Q: The target is a bacterial ketosteroid isomerase: MDTKIRLLEALYDRFNARDIDGVLASLTDDVAWANGMEGGHVHGPEAIRAYWTHQWSVIDPRVEPVGFHRRDGETVRVDVRQIVHDLKGTLLADAVVGHVFQFRGGKVARFDIEEA

The starting binder is an antibody Fv: VH: DVQLQESGPSLVKPSQTLSLTCSVTGDSITNDYWSWIRKFPGNRLEYMGYVLSPLIKSYNPSLKSRISITRDTSKNQYYLDLNSVTTEDTATYYCANGPGDYWGQGTLVTVSA VL: DIVLTQSPATLSVTPGNSVSLSCRASQSVEDFLHWYQQKSHESPRLLIKFADELESGIPSRFSGSGSGTDFTLSINSVETEDFGMYFCQQTQQRPFTFGGGTKLEIK

Structure prediction before any mutation:
Amino acid sequence: MDTKIRLLEALYDRFNARDIDGVLASLTDDVAWANGMEGGHVHGPEAIRAYWTHQWSVIDPRVEPVGFHRRDGETVRVDVRQIVHDLKGTLLADAVVGHVFQFRGGKVARFDIEEA
Amino acid sequence: DVQLQESGPSLVKPSQTLSLTCSVTGDSITNDYWSWIRKFPGNRLEYMGYVLSPLIKSYNPSLKSRISITRDTSKNQYYLDLNSVTTEDTATYYCANGPGDYWGQGTLVTVSA
Amino acid sequence: DIVLTQSPATLSVTPGNSVSLSCRASQSVEDFLHWYQQKSHESPRLLIKFADELESGIPSRFSGSGSGTDFTLSINSVETEDFGMYFCQQTQQRPFTFGGGTKLEIK
């Protein structure tokens, strides 16, 4: 089993459990993380914490990896079922999207969102 | 509290694109999802769709390839574009937050040759 | 699409009397059913959310009940400002849909 794939599986479990500190521990200090709400990227673990804290005040996202694809030695694409409810339980989205992770030194240095 | 105000043309010719703006005050549009709803003559309401973010949107399948809902967070506005209109698109158009917690005043758009 | 059928289409009532408005869904919407009022020359206003939760600022003479497919909006002792259109809306599944409305008018 690829060490990077195991790290990403744990990352999704921790995100769904709202374990921010657990996810941030897998990221580089200079990580660039796609902002799925506003577009562009947020930079660094502190900005990601603020981004998720606001996101969870608006919606309740769940992310389910359904396929892993290595692109090269440092890049993994994940097909992800993204299920989004509002805070009252109204379903807003249920779609498969592409998550692309670039690694550096065994940690995630960049995250991008692509269409399926 | 949150206030919504529609603006745009009141008359559009068939085959043109209907373009409307909703200006939101009292809250940031990044704090909710935002919808367009229209009311036809005869009091039938249709939920047209919503935008949460550039990547998370939903459109009524009845409008599928004709509709686009976008937003501009720097102006605190969101927009409706409805392509290839016909007289059947004559309606009062409302902007609203979420499913309809608050509504704008509505703007009548008539599609006529 | 989930079809919401409201009945009656028109309801004539003398102020002071109580009324009930029906909304029936073509399949279960659980409690994801909301009620709106639209008076002449006004925008719709949310009255009841999630079948039975009264929205803040709405008079207590309004109440909602039901779950699944059968829902009722009740107005105890109708007042003259209550006349207008009433719509139900489901948000259980996309696309969200509205009922055809009930017109409440003075008898």
């Amino acid at each position: 089993m690829d060490t990077k794939i195991r790290l990403l599986e744990a990352l999704y479990d921790r995100f769904n459990a709202r374990d921010i500190d657990g996810v941030l521990a897998s990221l580089t200090d200079d990580v660039a993380w796609a902002n799925g709400m506003e577009g562009g990227h947020v930079h660094g673990p502190e900005a990601i914490r603020a981004y998720w804290t606001h996101q969870w005040s608006v919606i309740d996202p769940r992310v389910e990896p359904v396929g892993f694809h290595r692109r090269d030695g440092e890049t993994v694409r994940v097909d992800v079922r993204q299920i989004v409810h509002d805070l009252k339980g109204t379903l807003l989205a249920d779609a498969v999207v592409g998550h692309v992770f670039q690694f550096r030194g065994g940690k995630v240095a960049r995250f991008d969102i692509e269409e399926a | 509290d949150v206030q919504l105000q529609e603006s745009g043309p009141s008359l559009v010719k068939p085959s043109q694109t209907l373009s409307l703006t909703c200006s939101v005050t009292g809250d940031s549009i990044t704090n909710d999802y935002w919808s367009w709803i229209r009311k036809f003559p005869g009091n039938r309401l249709e939920y047209m769709g919503y935008v949460l973010s550039p990547l998370i949107k939903s459109y009524n399948p009845s409008l599928k390839s004709r509709i686009s809902i976008t937003r501009d967070t720097s102006k605190n506005q969101y927009y409706l574009d409805l392509n290839s209109v016909t007289t059947e698109d004559t309606a009062t158009y409302y902007c609203a937050n979420g499913p309809g917690d608050y509504w704008g005043q509505g703007t009548l758009v008539t599609v006529s040759a | 699409d989930i079809v919401l059928t409201q009945s009656p289409a028109t309801l004539s009532v003398t102020p002071g009397n109580s009324v009930s408005l029906s909304c029936r869904a073509s399949q279960s919407v659980e409690d994801f059913l909301h009620w709106y009022q639209q008076k002449s020359h006004e925008s719709p206003r949310l009255l009841i959310k999630f079948a039975d939760e009264l929205e803040s600022g709405i008079p207590s003479r309004f109440s909602g009940s039901g779950s699944g497919t059968d829902f009722t909006l009740s107005i105890n002792s109708v007042e003259t400002e209550d006349f207008g259109m009433y719509f139900c809306q489901q948000t259980q599944q996309r696309p969200f849909t509205f009922g055809g409305g009930t017109k409440l008018e003075i008898k």

Where do they meet?

A: The site spans target loop residues Gly36 to Glu38, a helix bearing His54, and the strands and loop from Val84 to Ala93. Every structure here is computed, and every verdict on binding is a prediction from a modelled interface, not a measurement. Binder residues are marked HC (heavy chain) or LC (light chain), and unmarked residues are the target's. Numbering is sequential along each chain, and the reference is the best design so far.

Q: What does HC Ser53→His in CDR-H2 do?

A: The mutant is predicted to bind far worse. The serine rests against Met37 and hydrogen-bonds to its backbone. With histidine no reliable pose emerges, perhaps because the ring is too bulky so near the loop.

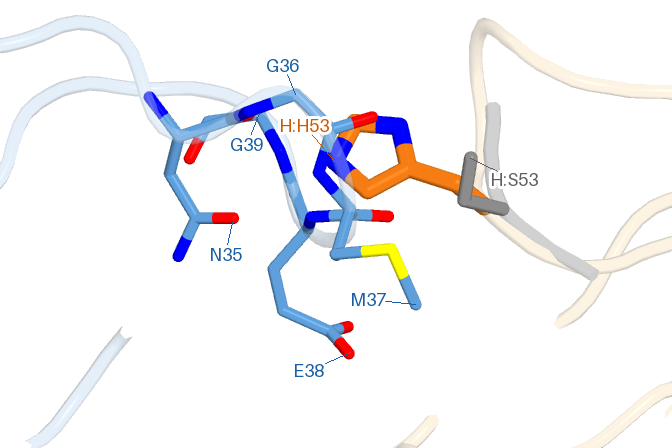
HC Ser53→His is overlaid on the reference pose near Gly36, Met37 and Glu38, with the old side chain gray, the new one orange and target residues blue. Only one of the repeated predictions is pictured each time, with dashes for its possible hydrogen bonds; a bond that most other predictions lack is treated as absent in the text.

Q: And HC Tyr33→Asp in CDR-H1 with HC Pro54→Lys in CDR-H2?

A: The modelled interaction gets stronger, and this becomes the reference. HC Asp33 keeps the tyrosine's contacts with Asp86 and Leu92, though it puts a like charge beside Asp86. HC Lys54 still touches Glu38 and adds a backbone hydrogen bond with Met37. Nearby, HC Asp32 gains a salt bridge to Lys88 but also approaches Asp86, while HC Asn31 loses its hydrogen bond to His54. The gains may outweigh the repulsion, but neither substitution can be credited alone.

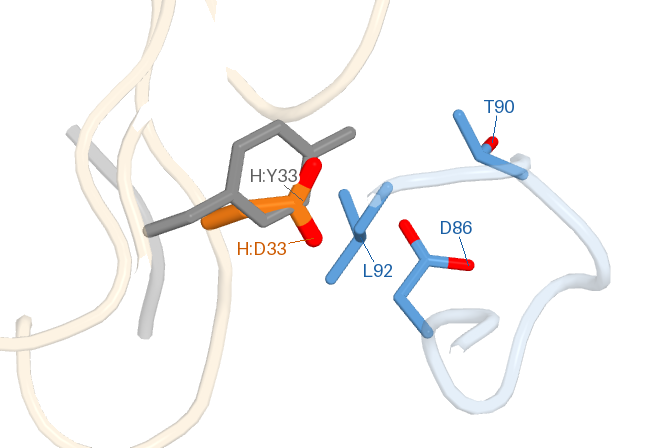
HC Tyr33→Asp is shown with Asp86, Thr90 and Leu92.

Q: What about HC Ser53→Gly?

A: Predicted binding is much worse, with no dependable pose. Glycine removes the side chain that meets Met37 and makes the backbone more flexible, either of which could unsettle CDR-H2.

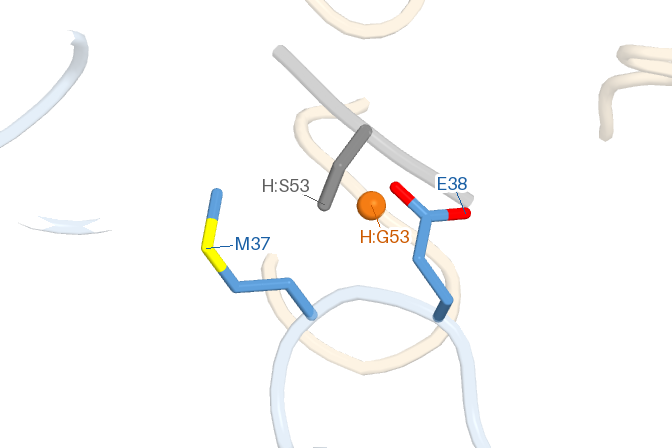
HC Ser53→Gly is shown beside Met37 and Glu38.

Q: How does HC Pro99→Tyr in CDR-H3 fare with LC Thr91→Asn in CDR-L3?

A: The modelled interaction gets far weaker. In the reference, the proline lies against Thr90 and the threonine only grazes Leu91. The mutant cannot be placed with confidence, and this pair alone cannot show which change is responsible.

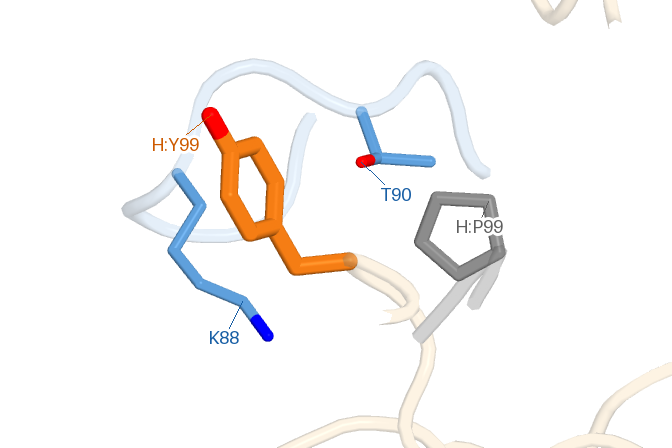
HC Pro99→Tyr is overlaid on the reference pose near Lys88 and Thr90.

Q: And HC Ser53→Gly with LC Thr91→Asn?

A: This pair is predicted to bind far worse. It alters residues that meet Met37 and brush Leu91, leaving no trustworthy pose. The glycine already causes a large loss alone, so the asparagine's share is unclear.

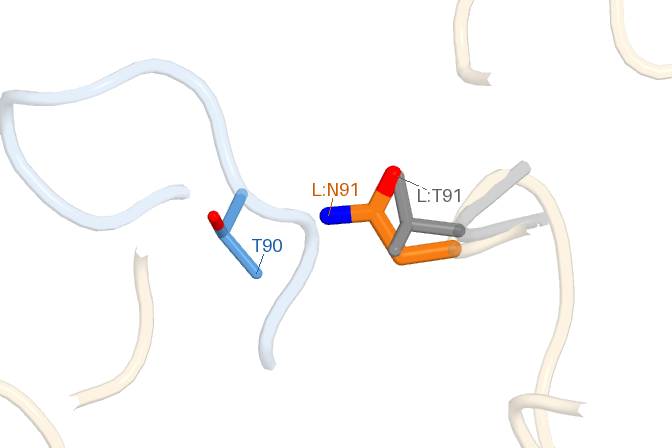
LC Thr91→Asn is overlaid on the reference pose near Thr90.

Q: What happens with HC Asp33→Ala?

A: The computed interaction weakens sharply, and the pose becomes uncertain. Alanine removes the like charge beside Asp86, but offers less surface to Asp86 and Leu92. Since tyrosine and aspartate both reach those residues, filling the space may matter more than avoiding repulsion.

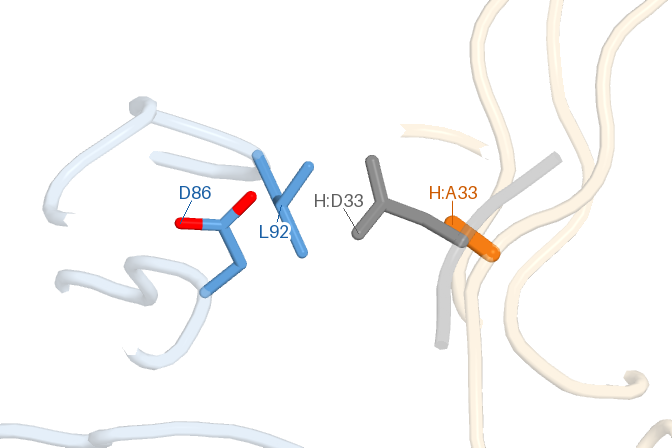
HC Asp33→Ala is shown with Asp86 and Leu92.

Q: What about HC Pro99→Tyr alone?

A: It is predicted to bind much worse, with no reliable pose. Replacing the compact, rigid proline against Thr90 with a large aromatic group may crowd or reshape CDR-H3 in this reference.

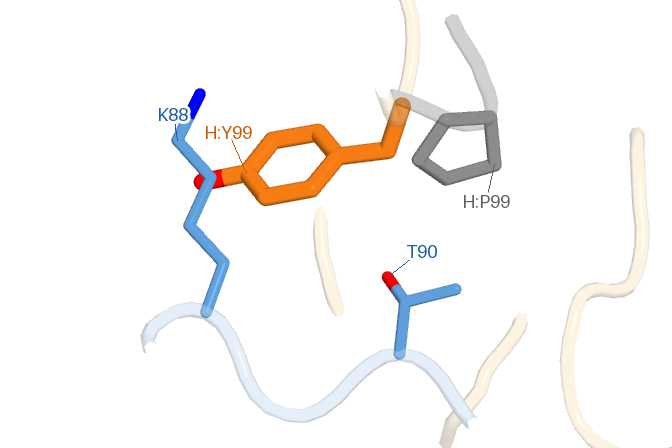
HC Pro99→Tyr is shown with Lys88 and Thr90.

Q: And LC Thr91→Asn alone?

A: The modelled interaction gets far weaker. The threonine's glancing contact with Leu91 does not explain so large a loss, and the mutant gives no firm pose to inspect. The threonine may help support the antibody's own loops.

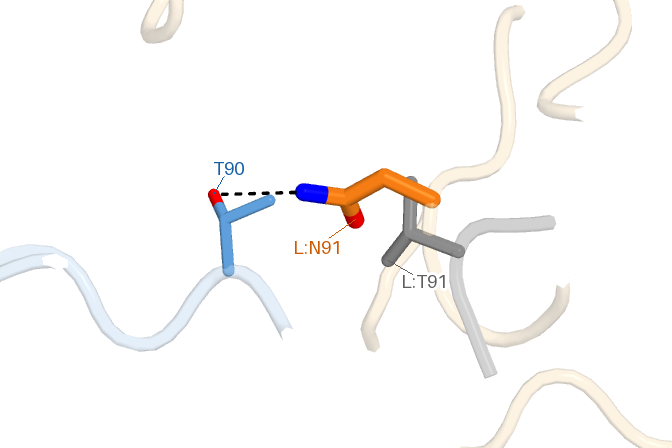
LC Thr91→Asn is shown near Thr90.

Q: What if HC Asp101→Glu in CDR-H3 accompanies LC Thr91→Asn?

A: Predicted binding is again far worse, and the placement is unresolved. HC Asp101 lies against Lys88 and forms a salt bridge with it. Glutamate keeps the charge with a longer reach, but cannot be judged here, because the light-chain substitution near Leu91 is so damaging alone.

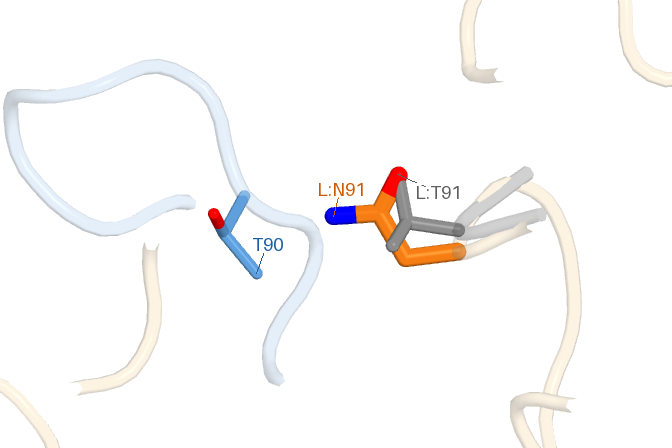
LC Thr91→Asn is laid onto the reference pose beside Thr90.

Q: How about HC Leu52→Pro in CDR-H2 with HC Pro99→Gly?

A: The mutant is predicted to bind far worse. The leucine makes hydrophobic contact with Val58 and Ile59, and the original proline meets Thr90. No convincing pose remains. Both substitutions trim nonpolar surface and alter backbone freedom, so either could be the cause.

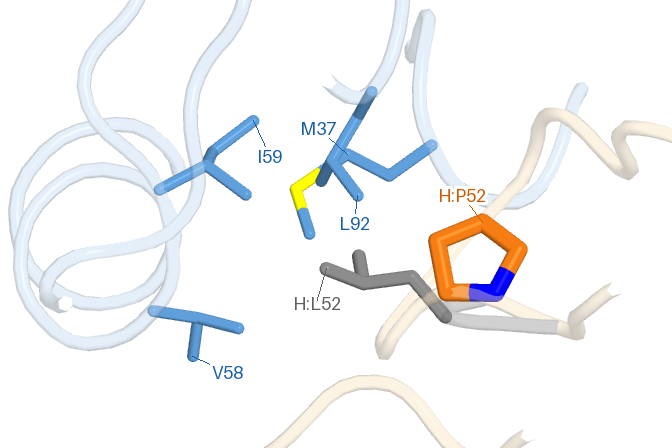
HC Leu52→Pro is overlaid on the reference pose among Met37, Val58, Ile59 and Leu92.

Q: And HC Asp33→Trp with HC Pro99→Tyr?

A: The modelled interaction gets stronger, so both join HC Lys54 in the reference. HC Trp33 replaces the like-charge pairing with a hydrogen bond to Asp86 and lies against Thr90 and Leu92. HC Tyr99 contacts Asp86 and Lys88, whereas proline met Thr90. The pose shifts, bringing HC Leu52 onto Met37, HC Leu55 onto Ile113 and HC Ile56 onto Val84. HC Asp32 leaves Asp86 and Lys88, and HC Ser53 loses its hydrogen bond.

The same tyrosine is harmful alongside HC Asp33, so its effect depends on its partner. Tryptophan, with a broad ring and a hydrogen-bond donor, may favor a pose that has room for it.

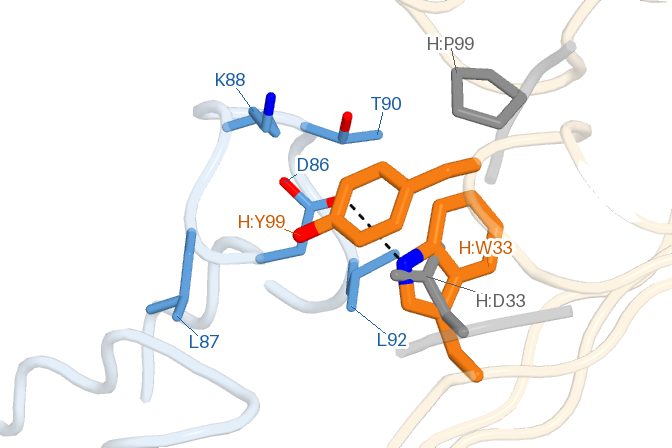
HC Asp33→Trp and HC Pro99→Tyr are shown with Asp86, Lys88, Thr90 and Leu92.

Q: What do HC Ser58→Gly in CDR-H2 and LC Arg94→Lys in CDR-L3 do?

A: Predicted binding is about the same, so the reference stays. Neither serine nor glycine at HC position 58 makes a lasting target contact. The lysine preserves both the arginine's charge and its hydrogen bond to the Leu92 backbone, which may explain the tolerance.

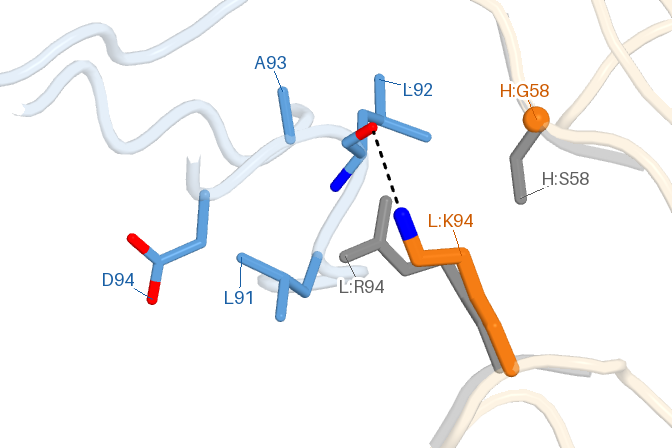
LC Arg94→Lys and HC Ser58→Gly are shown with Leu91, Leu92, Ala93 and Asp94.

Q: And HC Ser53→Val with the framework substitution LC Lys49→Gly?

A: The modelled interaction is essentially unchanged, and neither is kept. Valine touches Met37 as serine does, and glycine removes a positive charge near Lys88. However, HC Leu52 loses Met37, HC Leu55 loses Ile113, and HC Arg71 loses its salt bridge to Glu38, so the effects may cancel. Valine may be tolerated, unlike histidine or glycine earlier, because it is modest in size and this reference already lacks the serine's hydrogen bond.

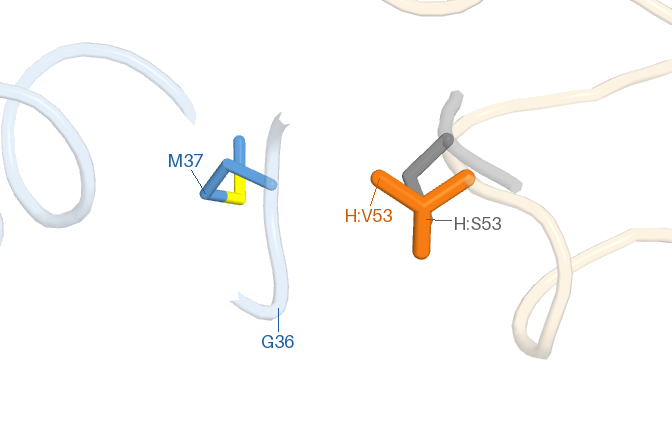
HC Ser53→Val is shown beside Gly36 and Met37.

Q: What about LC Arg94→Met?

A: This mutant is predicted to bind better and becomes the reference. The arginine's hydrogen bond to the Leu92 backbone disappears and methionine makes no persistent target contact, so local contacts do not explain the gain. The benefit may be indirect: HC Lys54 regains its backbone bond with Met37 and its contact with Glu38, while HC Leu55 settles against Gly36.

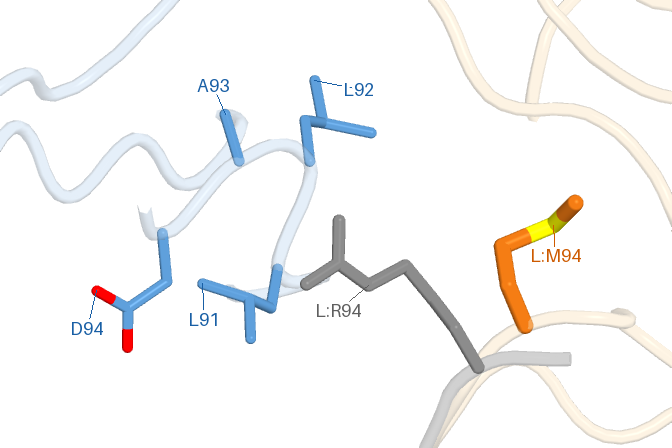
LC Arg94→Met is shown near Leu91, Leu92, Ala93 and Asp94.

Q: And HC Thr30→Gly with HC Asp32→Asn, both in CDR-H1?

A: Predicted binding holds roughly level, and the reference stands. Before and after, HC position 30 only skims Glu38, His54 and Val58, and HC position 32 skims Val58. HC Tyr99 trades a hydrogen bond to Asp86 for one to the Leu87 backbone, while the HC Lys54 bond to Met37 and the HC Leu55 contact with Gly36 are lost. The two substituted side chains appear peripheral in this pose.

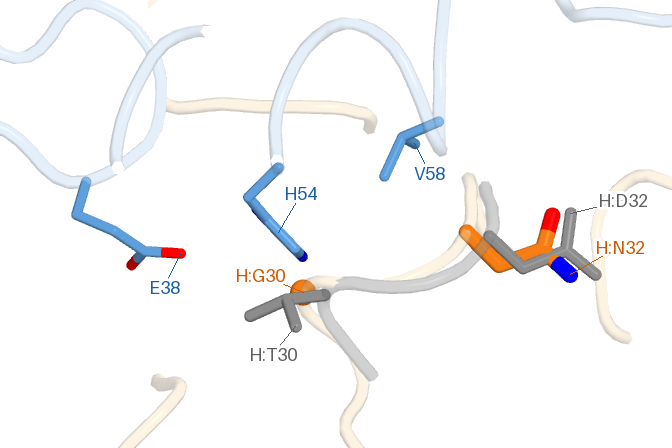
HC Thr30→Gly and HC Asp32→Asn are shown with Glu38, His54 and Val58.

Q: Which design is best overall?

A: The one carrying HC Tyr33→Trp, HC Pro54→Lys, HC Pro99→Tyr and LC Arg94→Met. It is predicted to bind far better than the start, with a confidently modelled interface.

Its sequence is: VH: DVQLQESGPSLVKPSQTLSLTCSVTGDSITNDWWSWIRKFPGNRLEYMGYVLSKLIKSYNPSLKSRISITRDTSKNQYYLDLNSVTTEDTATYYCANGYGDYWGQGTLVTVSA VL: DIVLTQSPATLSVTPGNSVSLSCRASQSVEDFLHWYQQKSHESPRLLIKFADELESGIPSRFSGSGSGTDFTLSINSVETEDFGMYFCQQTQQMPFTFGGGTKLEIK

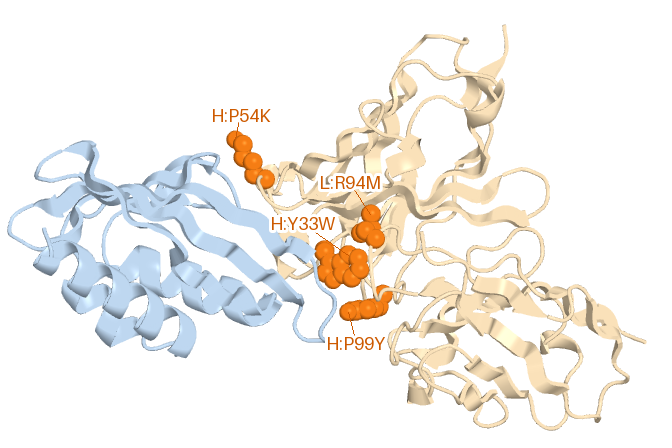
The whole final complex is shown with the target pale blue, the binder pale orange and side chains that differ from the start as orange spheres.

Q: What does this target want from a binder?

A: The predictions favor aromatic side chains that can also hydrogen-bond along the stretch from Asp86 to Leu92. HC Trp33 bonds to Asp86, HC Tyr99 to Asp86 and Thr90, and HC Tyr50 to the Leu92 backbone, while LC Phe32, LC Phe50 and LC Phe96 cover Lys88 to Thr90.

In CDR-H2 they favor aliphatic side chains at HC positions 52, 55 and 56, facing Met37, Ile59, Val84 and Ile113. A small side chain suits HC position 53, next to the backbone bond from HC Lys54 to Met37. Polar partners complete the site, with HC Arg71 and HC Thr73 at Glu38 and HC Asn31 at His54. At LC position 94, methionine is preferred to a positive residue.

In the backgrounds tried, the predictions disfavor histidine or glycine at HC position 53, alanine at HC position 33, asparagine at LC position 91, and HC Pro52 combined with HC Gly99. They favor HC Tyr99 alongside HC Trp33 but not alongside HC Asp33, so those two positions are best chosen together.